# Mutating a nanobody against a YbaK domain protein

The target is a YbaK/aminoacyl-tRNA synthetase-associated domain-containing protein from Pseudomonadota.

Target sequence: MDIMARLADWHITPPLIEHPPLHSCDDADRLLVDRPGTRLKNLFLRDNYGRKHALLLTPPNKQVDLKALSRQQGWSRLGFASAERLDRYLGVAPGHVSVLALVNDAQQQVELWLDEDLQDGDNFHCHPLRNTATVLLSRADLQRFTEQTGHTPVWLPVPSF

Starting nanobody, numbered sequentially along the chain: QVQLQESGGGLVQPGGSLRLSCAASGSISRFSWMGWYRQPPGKQREWVATILSDGSTMYADSVKGRFAISRDNAKNTVYLQMNDLKPEDTAVYYCNAVAKWSDSWGQGTQVTVSS

Backbone model:
Amino acid sequence: MDIMARLADWHITPPLIEHPPLHSCDDADRLLVDRPGTRLKNLFLRDNYGRKHALLLTPPNKQVDLKALSRQQGWSRLGFASAERLDRYLGVAPGHVSVLALVNDAQQQVELWLDEDLQDGDNFHCHPLRNTATVLLSRADLQRFTEQTGHTPVWLPVPSF
Amino acid sequence: QVQLQESGGGLVQPGGSLRLSCAASGSISRFSWMGWYRQPPGKQREWVATILSDGSTMYADSVKGRFAISRDNAKNTVYLQMNDLKPEDTAVYYCNAVAKWSDSWGQGTQVTVSS
Repeated sequence: MDIMARLADWHITPPLIEHPPLHSCDDADRLLVDRPGTRLKNLFLRDNYGRKHALLLTPPNKQVDLKALSRQQGWSRLGFASAERLDRYLGVAPGHVSVLALVNDAQQQVELWLDEDLQDGDNFHCHPLRNTATVLLSRADLQRFTEQTGHTPVWLPVPSF
Repeated sequence: QVQLQESGGGLVQPGGSLRLSCAASGSISRFSWMGWYRQPPGKQREWVATILSDGSTMYADSVKGRFAISRDNAKNTVYLQMNDLKPEDTAVYYCNAVAKWSDSWGQGTQVTVSS
């Protein structure tokens, strides 16, 4: 599926830049240094029993306390979901995760959690389901996207170490 | 808006060499990077090589050791030297240049490697 064509159908046309595959943080910093906006870290989580899943967006340098987050949300102990689960629920490989992968969760089996530390952010850096491009997704476009996919965002304080 | 024009494509035998040029209508020193992509027949466009503003270079694995990207800021031109060409290098080659959230693309030049 061409995610940019799907977004265009929903009147979402974010700026996109093609770039070399990002193999290191140094490559990303050098190639994206002139880019405004808000960088994200995407964490695909599951409860201990593998019955519930969440996509958590946080600031990139935040060290998330998953144990505290589990208690806060009333879930069994959170862990990082496997590459197999990432493919099954979001249809992407590790390293290609972005909020845009929720387009592949047609049955809304993945909850969307947004770190309150992002509440003043805009123009979020998102991969369009490949690591050879980056879009700037405005806050308004993020809202339109999640409305179209049916993923109501849950804004929450994210405990950290 | 800077315009990019590729040249230097053509028909070459396997093992041969070509040098592609990408001439810009304005200064290239303001771009964060410039690069080359290619589109093989019936396939999606793929990245080939990039040169950053500090002069460092990056290459796709399929061309490392055979291709060299360079630039001449005085002539506002980026080059792709292609050596030891193979049939799988057959493609339309596109130049691009990126500043901030804006990119420019050339119209492409055909490279055909055939015996």

All structures and effects on binding here are computed, and none has been tested experimentally.

Design 1. Following T50R/L52N in the binder's CDR2, the complex is predicted to be far less stable than with the starting nanobody, our first incumbent. T50 originally rests against target P20, and L52 against target R30 and L31, but the mutant cannot be placed on the target with confidence. A bulky charge and a polar amide plausibly suit this largely nonpolar patch poorly, though the pair doesn't tell us how much each matters.

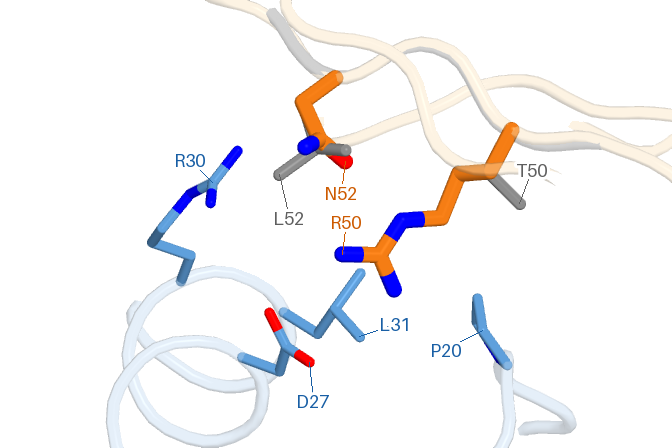
T50R/L52N laid onto the earlier pose beside target P20, D27, R30 and L31, with old side chains in gray, new ones in orange and target residues in blue. Each close-up shows one of several predicted models, with close polar atoms joined by dashes; the text follows the consensus of the predictions, so the two can differ.

Design 2. Relative to the incumbent, S32R in CDR1 is predicted to bind worse. The serine makes a hydrogen bond to target D34, while the arginine lies against the same aspartate and forms a salt bridge. That looks like a good trade, and the contacts don't explain the loss. In general, an exposed salt bridge has to pay for displacing water and immobilizing a long side chain, so it can return less than it promises.

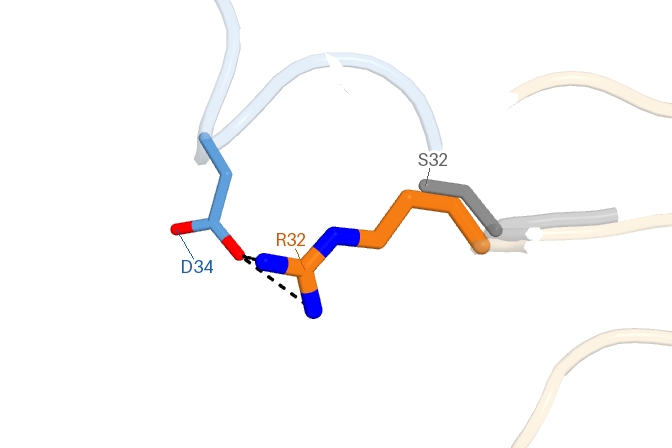
S32R beside target D34.

Design 3. L52N on its own is expected to be detrimental to binding. The binder's leucine covers both R30 and L31 on a target helix, whereas asparagine only grazes L31. The two side chains are similar in size, which suggests that the missing ingredient is nonpolar surface to lay against the target's leucine and the carbon stem of its arginine. The starting design remains the incumbent.

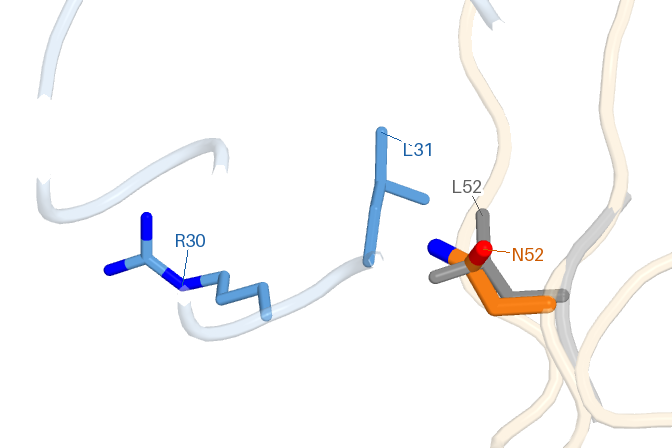
L52N with target R30 and L31.

Design 4. With W101D in CDR3, the binder is predicted to underperform the incumbent. The tryptophan spreads across target I17, R35, P36, T134, V135 and L136, and the aspartate holds on to none of them. Binder V98 and D103 also lose their contact with target I17. D103 picks up a salt bridge to target R35, but this is apparently too little to replace a large ring on a mostly hydrophobic surface.

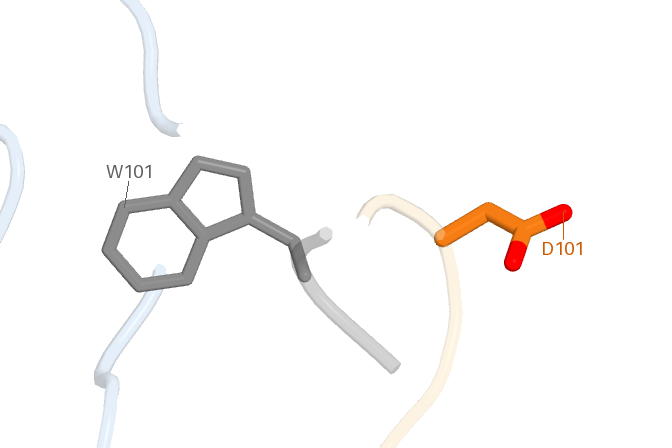
W101D, with the old binder laid onto the new pose and no target residue near enough to draw.

Design 5. Following K100R in CDR3, the complex is expected to be about equally stable. The lysine only brushes target I17, D34 and R35, and the arginine is just as loosely associated with D34, R35 and P36. One long, positive side chain replaces another without making a firm contact, which fits the lack of change. K100 stays.

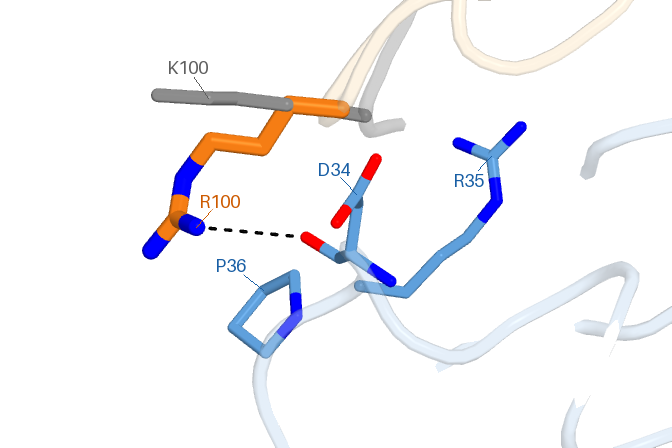
K100R near target D34, R35 and P36.

Design 6. Relative to the incumbent, M58P in CDR2 is predicted to bind worse. The flexible methionine reaches both P20 and L31 of the target, while proline makes no lasting contact, and binder V98 slips off target I17 as well. Lost reach is a likely cause. Proline also restricts the backbone and removes its amide hydrogen, which may disturb this part of the nanobody.

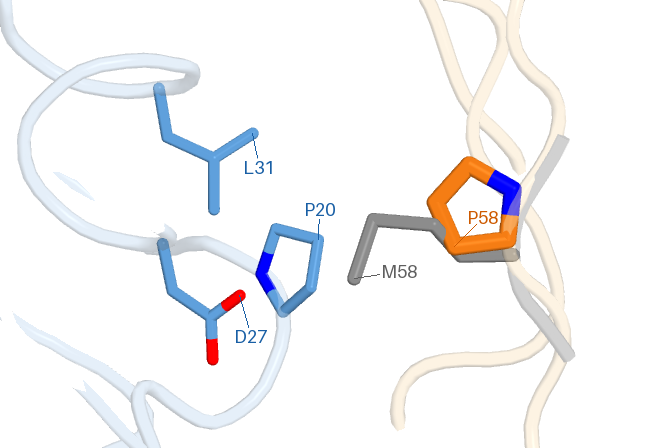
M58P with target P20, D27 and L31.

Design 7. A99D in CDR3 is expected to be neutral for binding. Neither the alanine nor the aspartate keeps up a contact with the target, so the new charge seems to have nothing to pair with and nothing to disrupt. The mutation is not kept.

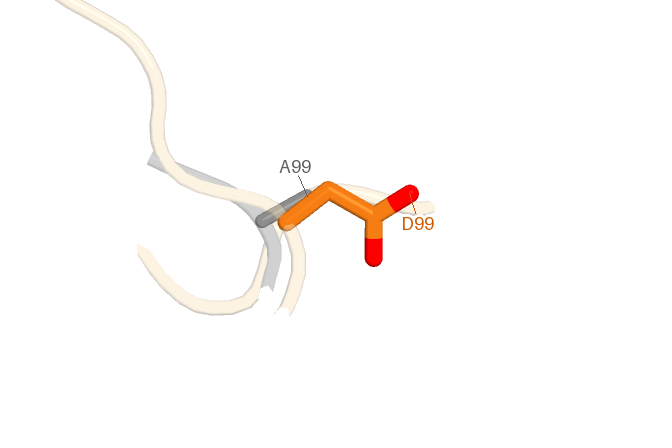
A99D, with no target residue within drawing distance.

Design 8. With W33I in CDR1, the binder is predicted to outperform the incumbent and takes its place. Tryptophan touches target I17, H19 and L31, and isoleucine keeps only L31, but the interface rearranges around it. Binder Y37, in the framework, now lies against target E18 and hydrogen-bonds to its backbone, and the backbone of binder A99 bonds to target R35. In exchange, binder T50, L52 and V98 loosen from target P20, R30 and I17, respectively. The smaller side chain may let the two proteins settle into a better fit.

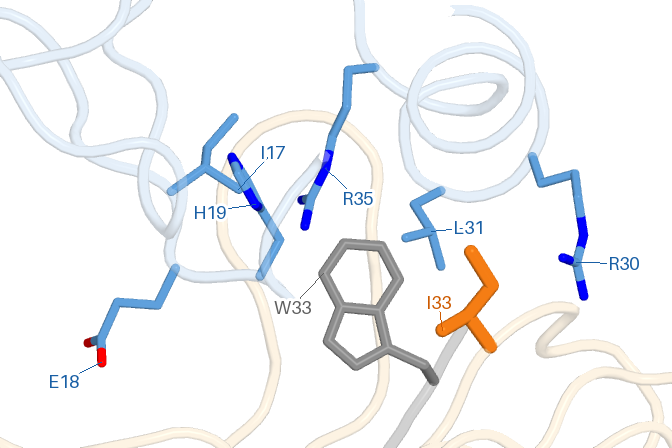
W33I among target I17, E18, H19, R30, L31 and R35.

Design 9. Following S56F/M58G in CDR2, the complex is predicted to be much less stable. In the W33I incumbent, S56 lightly touches target R30 and M58 sits against target L31. The double mutant has no reliable pose. Glycine removes a hydrophobic contact and loosens the backbone, while phenylalanine brings bulk to a small polar site, and either could be responsible.

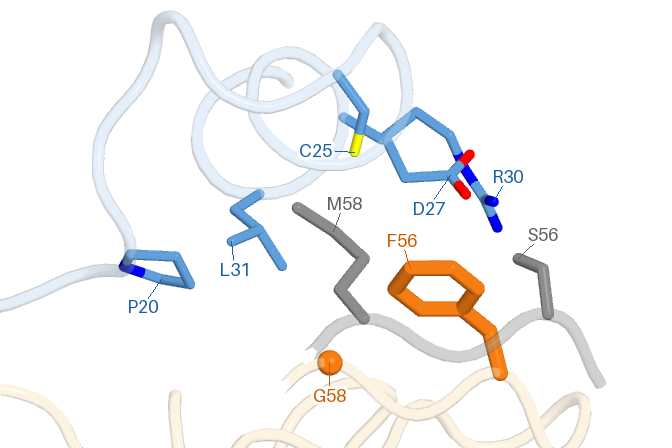
S56F/M58G near target P20, C25, D27, R30 and L31.

Design 10. Relative to the incumbent, S32R, now on the W33I background, is predicted to bind better. Here the serine is only just in touch with target D34, so there is little to give up. The arginine forms a salt bridge with D34 and also hydrogen-bonds to the backbone of target R30, a bond absent in design 2. Changing the neighboring residue seems to have let arginine engage two partners at once, reversing the earlier verdict. S32R/W33I becomes the incumbent.

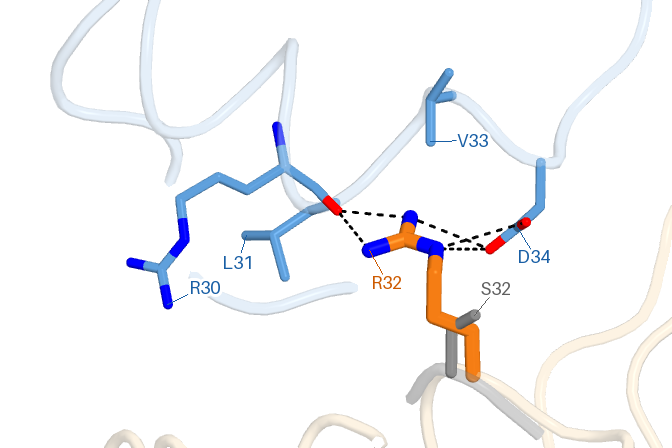
S32R with target R30, L31, V33 and D34.

Design 11. W101R in CDR3 is expected to be detrimental to binding. In the current pose the tryptophan rests on target P36, N123 and L136, and arginine finds no steady partner. Binder K100 also comes away from target P36, although V98 gains contact with target R35. With both a negative and a positive replacement faring worse, the broad, largely nonpolar ring looks like the feature that matters.

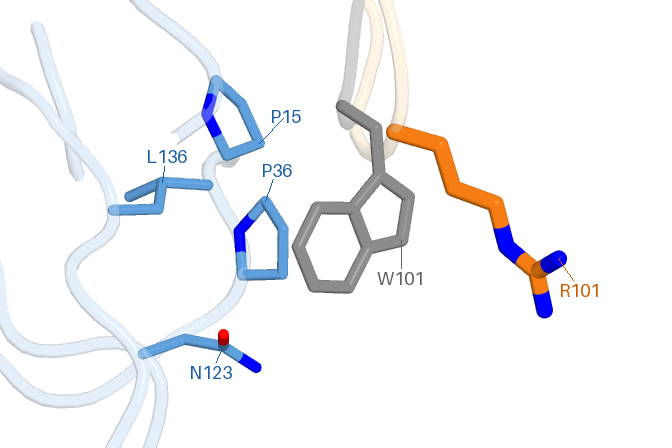
W101R near target P15, P36, N123 and L136.

Design 12. With R32N/K100W, spanning CDR1 and CDR3, the binder is predicted to fall far short of the incumbent, and its position on the target becomes uncertain. In the incumbent, R32 bonds to target D34 and the R30 backbone, while K100 lies against target P36. Asparagine is shorter than arginine and cannot form a salt bridge, and a rigid tryptophan may not fit where lysine does. Their separate effects are unknown.

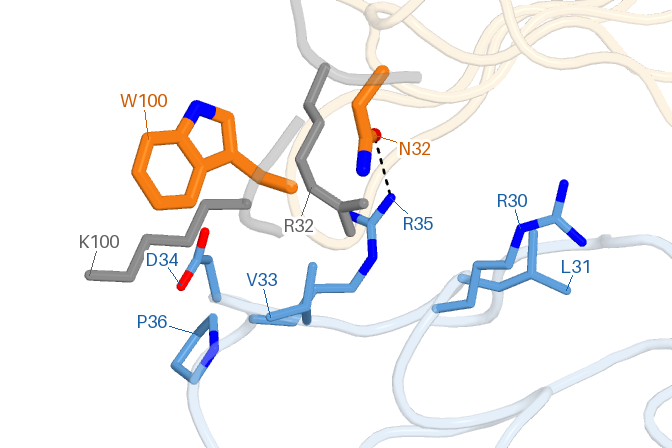
R32N/K100W beside target R30, L31, V33, D34, R35 and P36.

Design 13. Following I33R/S56I, in CDR1 and CDR2, the complex is expected to be far less stable. The incumbent uses I33 to cover target L31 and S56 to hydrogen-bond with target R30, and no convincing pose emerges for the mutant. The pair puts a charge at a hydrophobic contact and removes a hydroxyl from a polar one. Both are plausible mismatches, and we can't single one out.

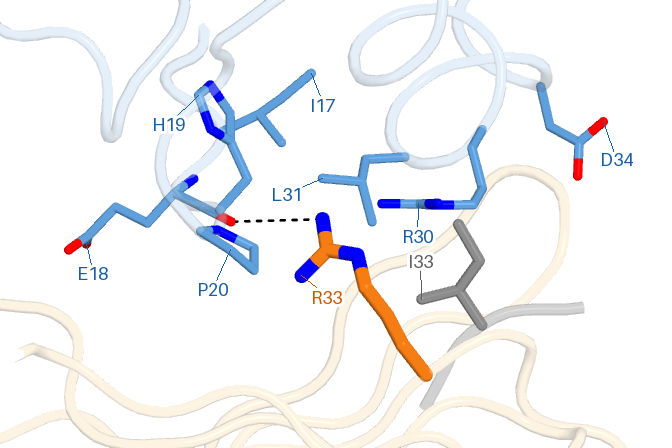
I33R with target I17, E18, H19, P20, R30, L31 and D34.

Design 14. Relative to the incumbent, L52F/V98P, in CDR2 and CDR3, is predicted to bind better. By this stage L52 only skims target R30, whereas phenylalanine lies against both R30 and L31. Position 98 stays marginal, with valine brushing target D34 and R35 and proline only R35. Binder Y37 gains contact with target H19, and M58 leaves target L31. The ring may cover the helix better and the proline may stiffen CDR3, but the credit belongs to the pair. Both mutations join the incumbent.

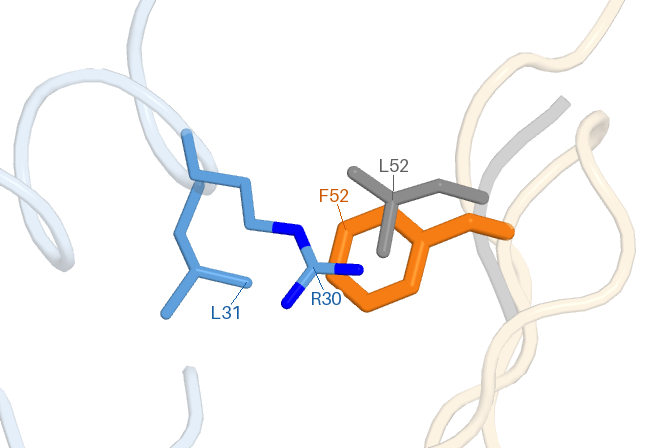
L52F with target R30 and L31.

Design 15. D103L in CDR3 is expected to be highly detrimental to binding. In the incumbent, the aspartate forms a salt bridge with target R35, while leucine lies against target E18 instead. Losses spread across the interface: binder R32 drops its bond to the target R30 backbone, Y37 leaves target H19, and K100 leaves target P36. Removing the charge pair while adding hydrophobic bulk beside a glutamate appears to unsettle the whole fit.

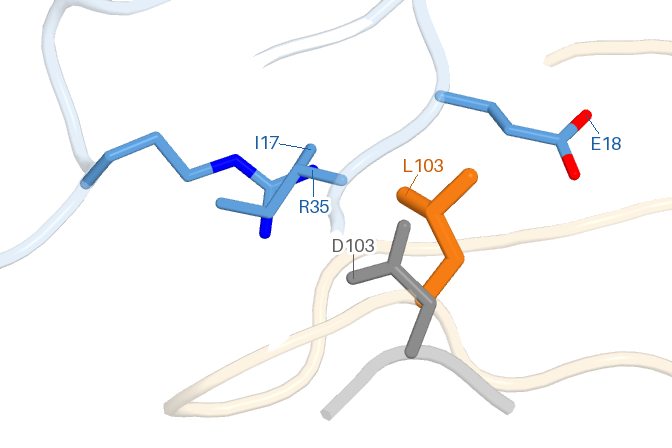
D103L among target I17, E18 and R35.

Design 16. With F52W/K100M, in CDR2 and CDR3, the binder is predicted to underperform the incumbent by a wide margin. Tryptophan keeps the contacts with target R30 and L31 and adds a hydrogen bond to the R30 backbone, just as binder R32 loses its own bond there. Methionine rests on target P36 as lysine did, and binder M58 returns to target L31. These contacts don't account for so large a drop. Crowding near R32 and the loss of the lysine's charge are both possible causes.

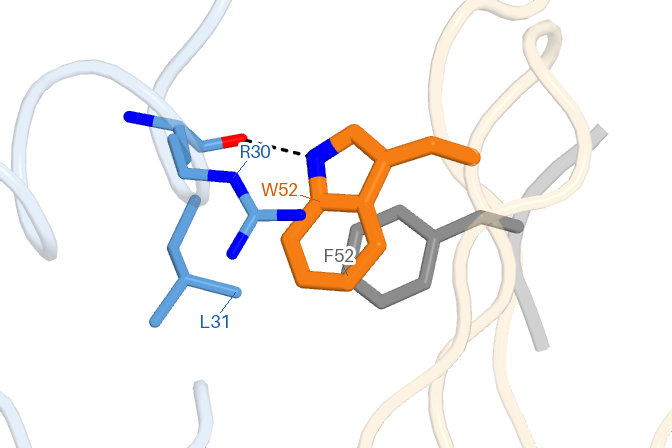
F52W with target R30 and L31.

Design 17. Following D103A in CDR3, the complex is predicted to be less stable. Alanine gives up the salt bridge to target R35 and makes no sustained contact of its own, though the backbone of binder S102 now hydrogen-bonds to R35. That partial substitute, along with alanine's small size, may be why the penalty is milder than with leucine. Both results point to the value of a negative charge here.

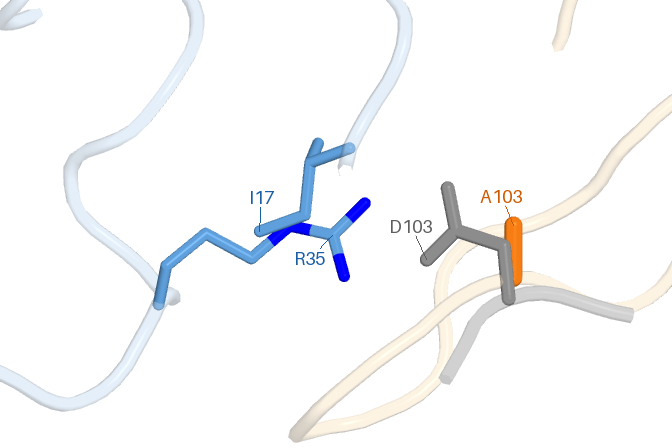
D103A near target I17 and R35.

Design 18. Relative to the incumbent, T50I in CDR2 is predicted to bind about the same. Threonine is at the edge of contact with target P20, and isoleucine sits more fully against it. Binder Q44 also meets target R130 and hydrogen-bonds to it. The added contacts bring no clear gain, for reasons the structure doesn't reveal, and T50 stays.

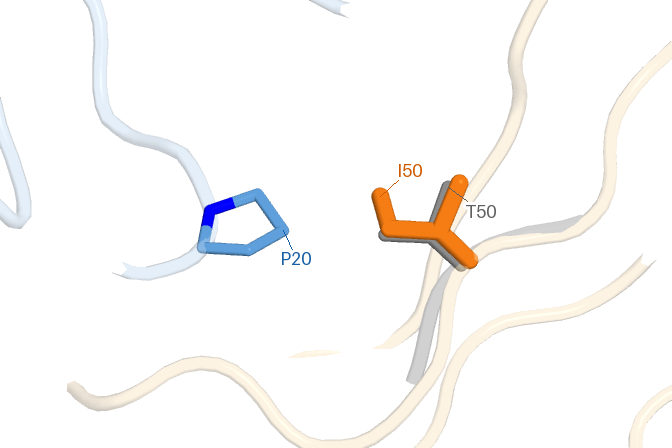
T50I beside target P20.

The best design overall is design 14, which carries S32R/W33I/L52F/V98P. It has a confidently modeled interface and is predicted to bind far better than the starting nanobody.

Final sequence: QVQLQESGGGLVQPGGSLRLSCAASGSISRFRIMGWYRQPPGKQREWVATIFSDGSTMYADSVKGRFAISRDNAKNTVYLQMNDLKPEDTAVYYCNAPAKWSDSWGQGTQVTVSS

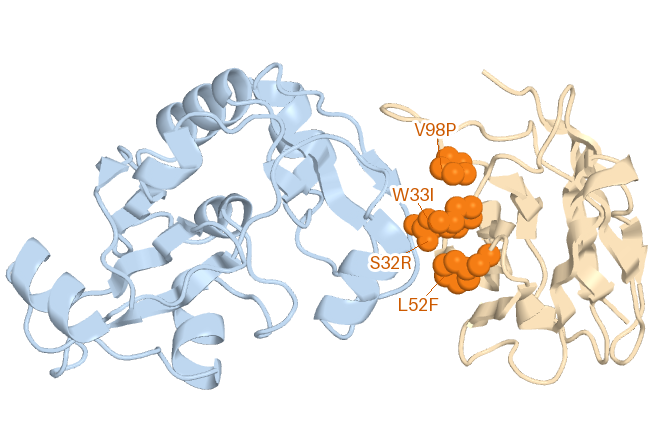
The final complex, with the target in pale blue, the binder in pale orange and the side chains that differ from the start as orange spheres.

What does this target want from a binder? Around its R30 and L31, the predictions favor nonpolar cover of the right size: isoleucine over tryptophan at binder position 33, and phenylalanine at 52, tested only together with P98. Binder S56 adds a hydrogen bond to target R30. In CDR3, they favor keeping the W101 ring against target P36, N123 and L136.

They also favor two charge pairs, binder D103 with target R35 and binder R32 with target D34. The arginine helps only after W33I, when it also reaches the target R30 backbone. The framework completes the modeled interface, with binder Y37, R45 and W105 gathered around target E18 and W47 on target P20 and P21, beside M58 of CDR2. Those framework positions were never mutated, so their importance is inferred from contacts alone.

The predictions argue against a charge at binder position 101, leucine or alanine at 103, asparagine at 52 and proline at 58. The pairs T50R/L52N, S56F/M58G, R32N/K100W, I33R/S56I and F52W/K100M all fare much worse, while K100R, A99D and T50I make little difference where they were tried. Extra contacts alone are a poor guide here, and a mutation that loses on one background can be worth retesting once its neighbor changes.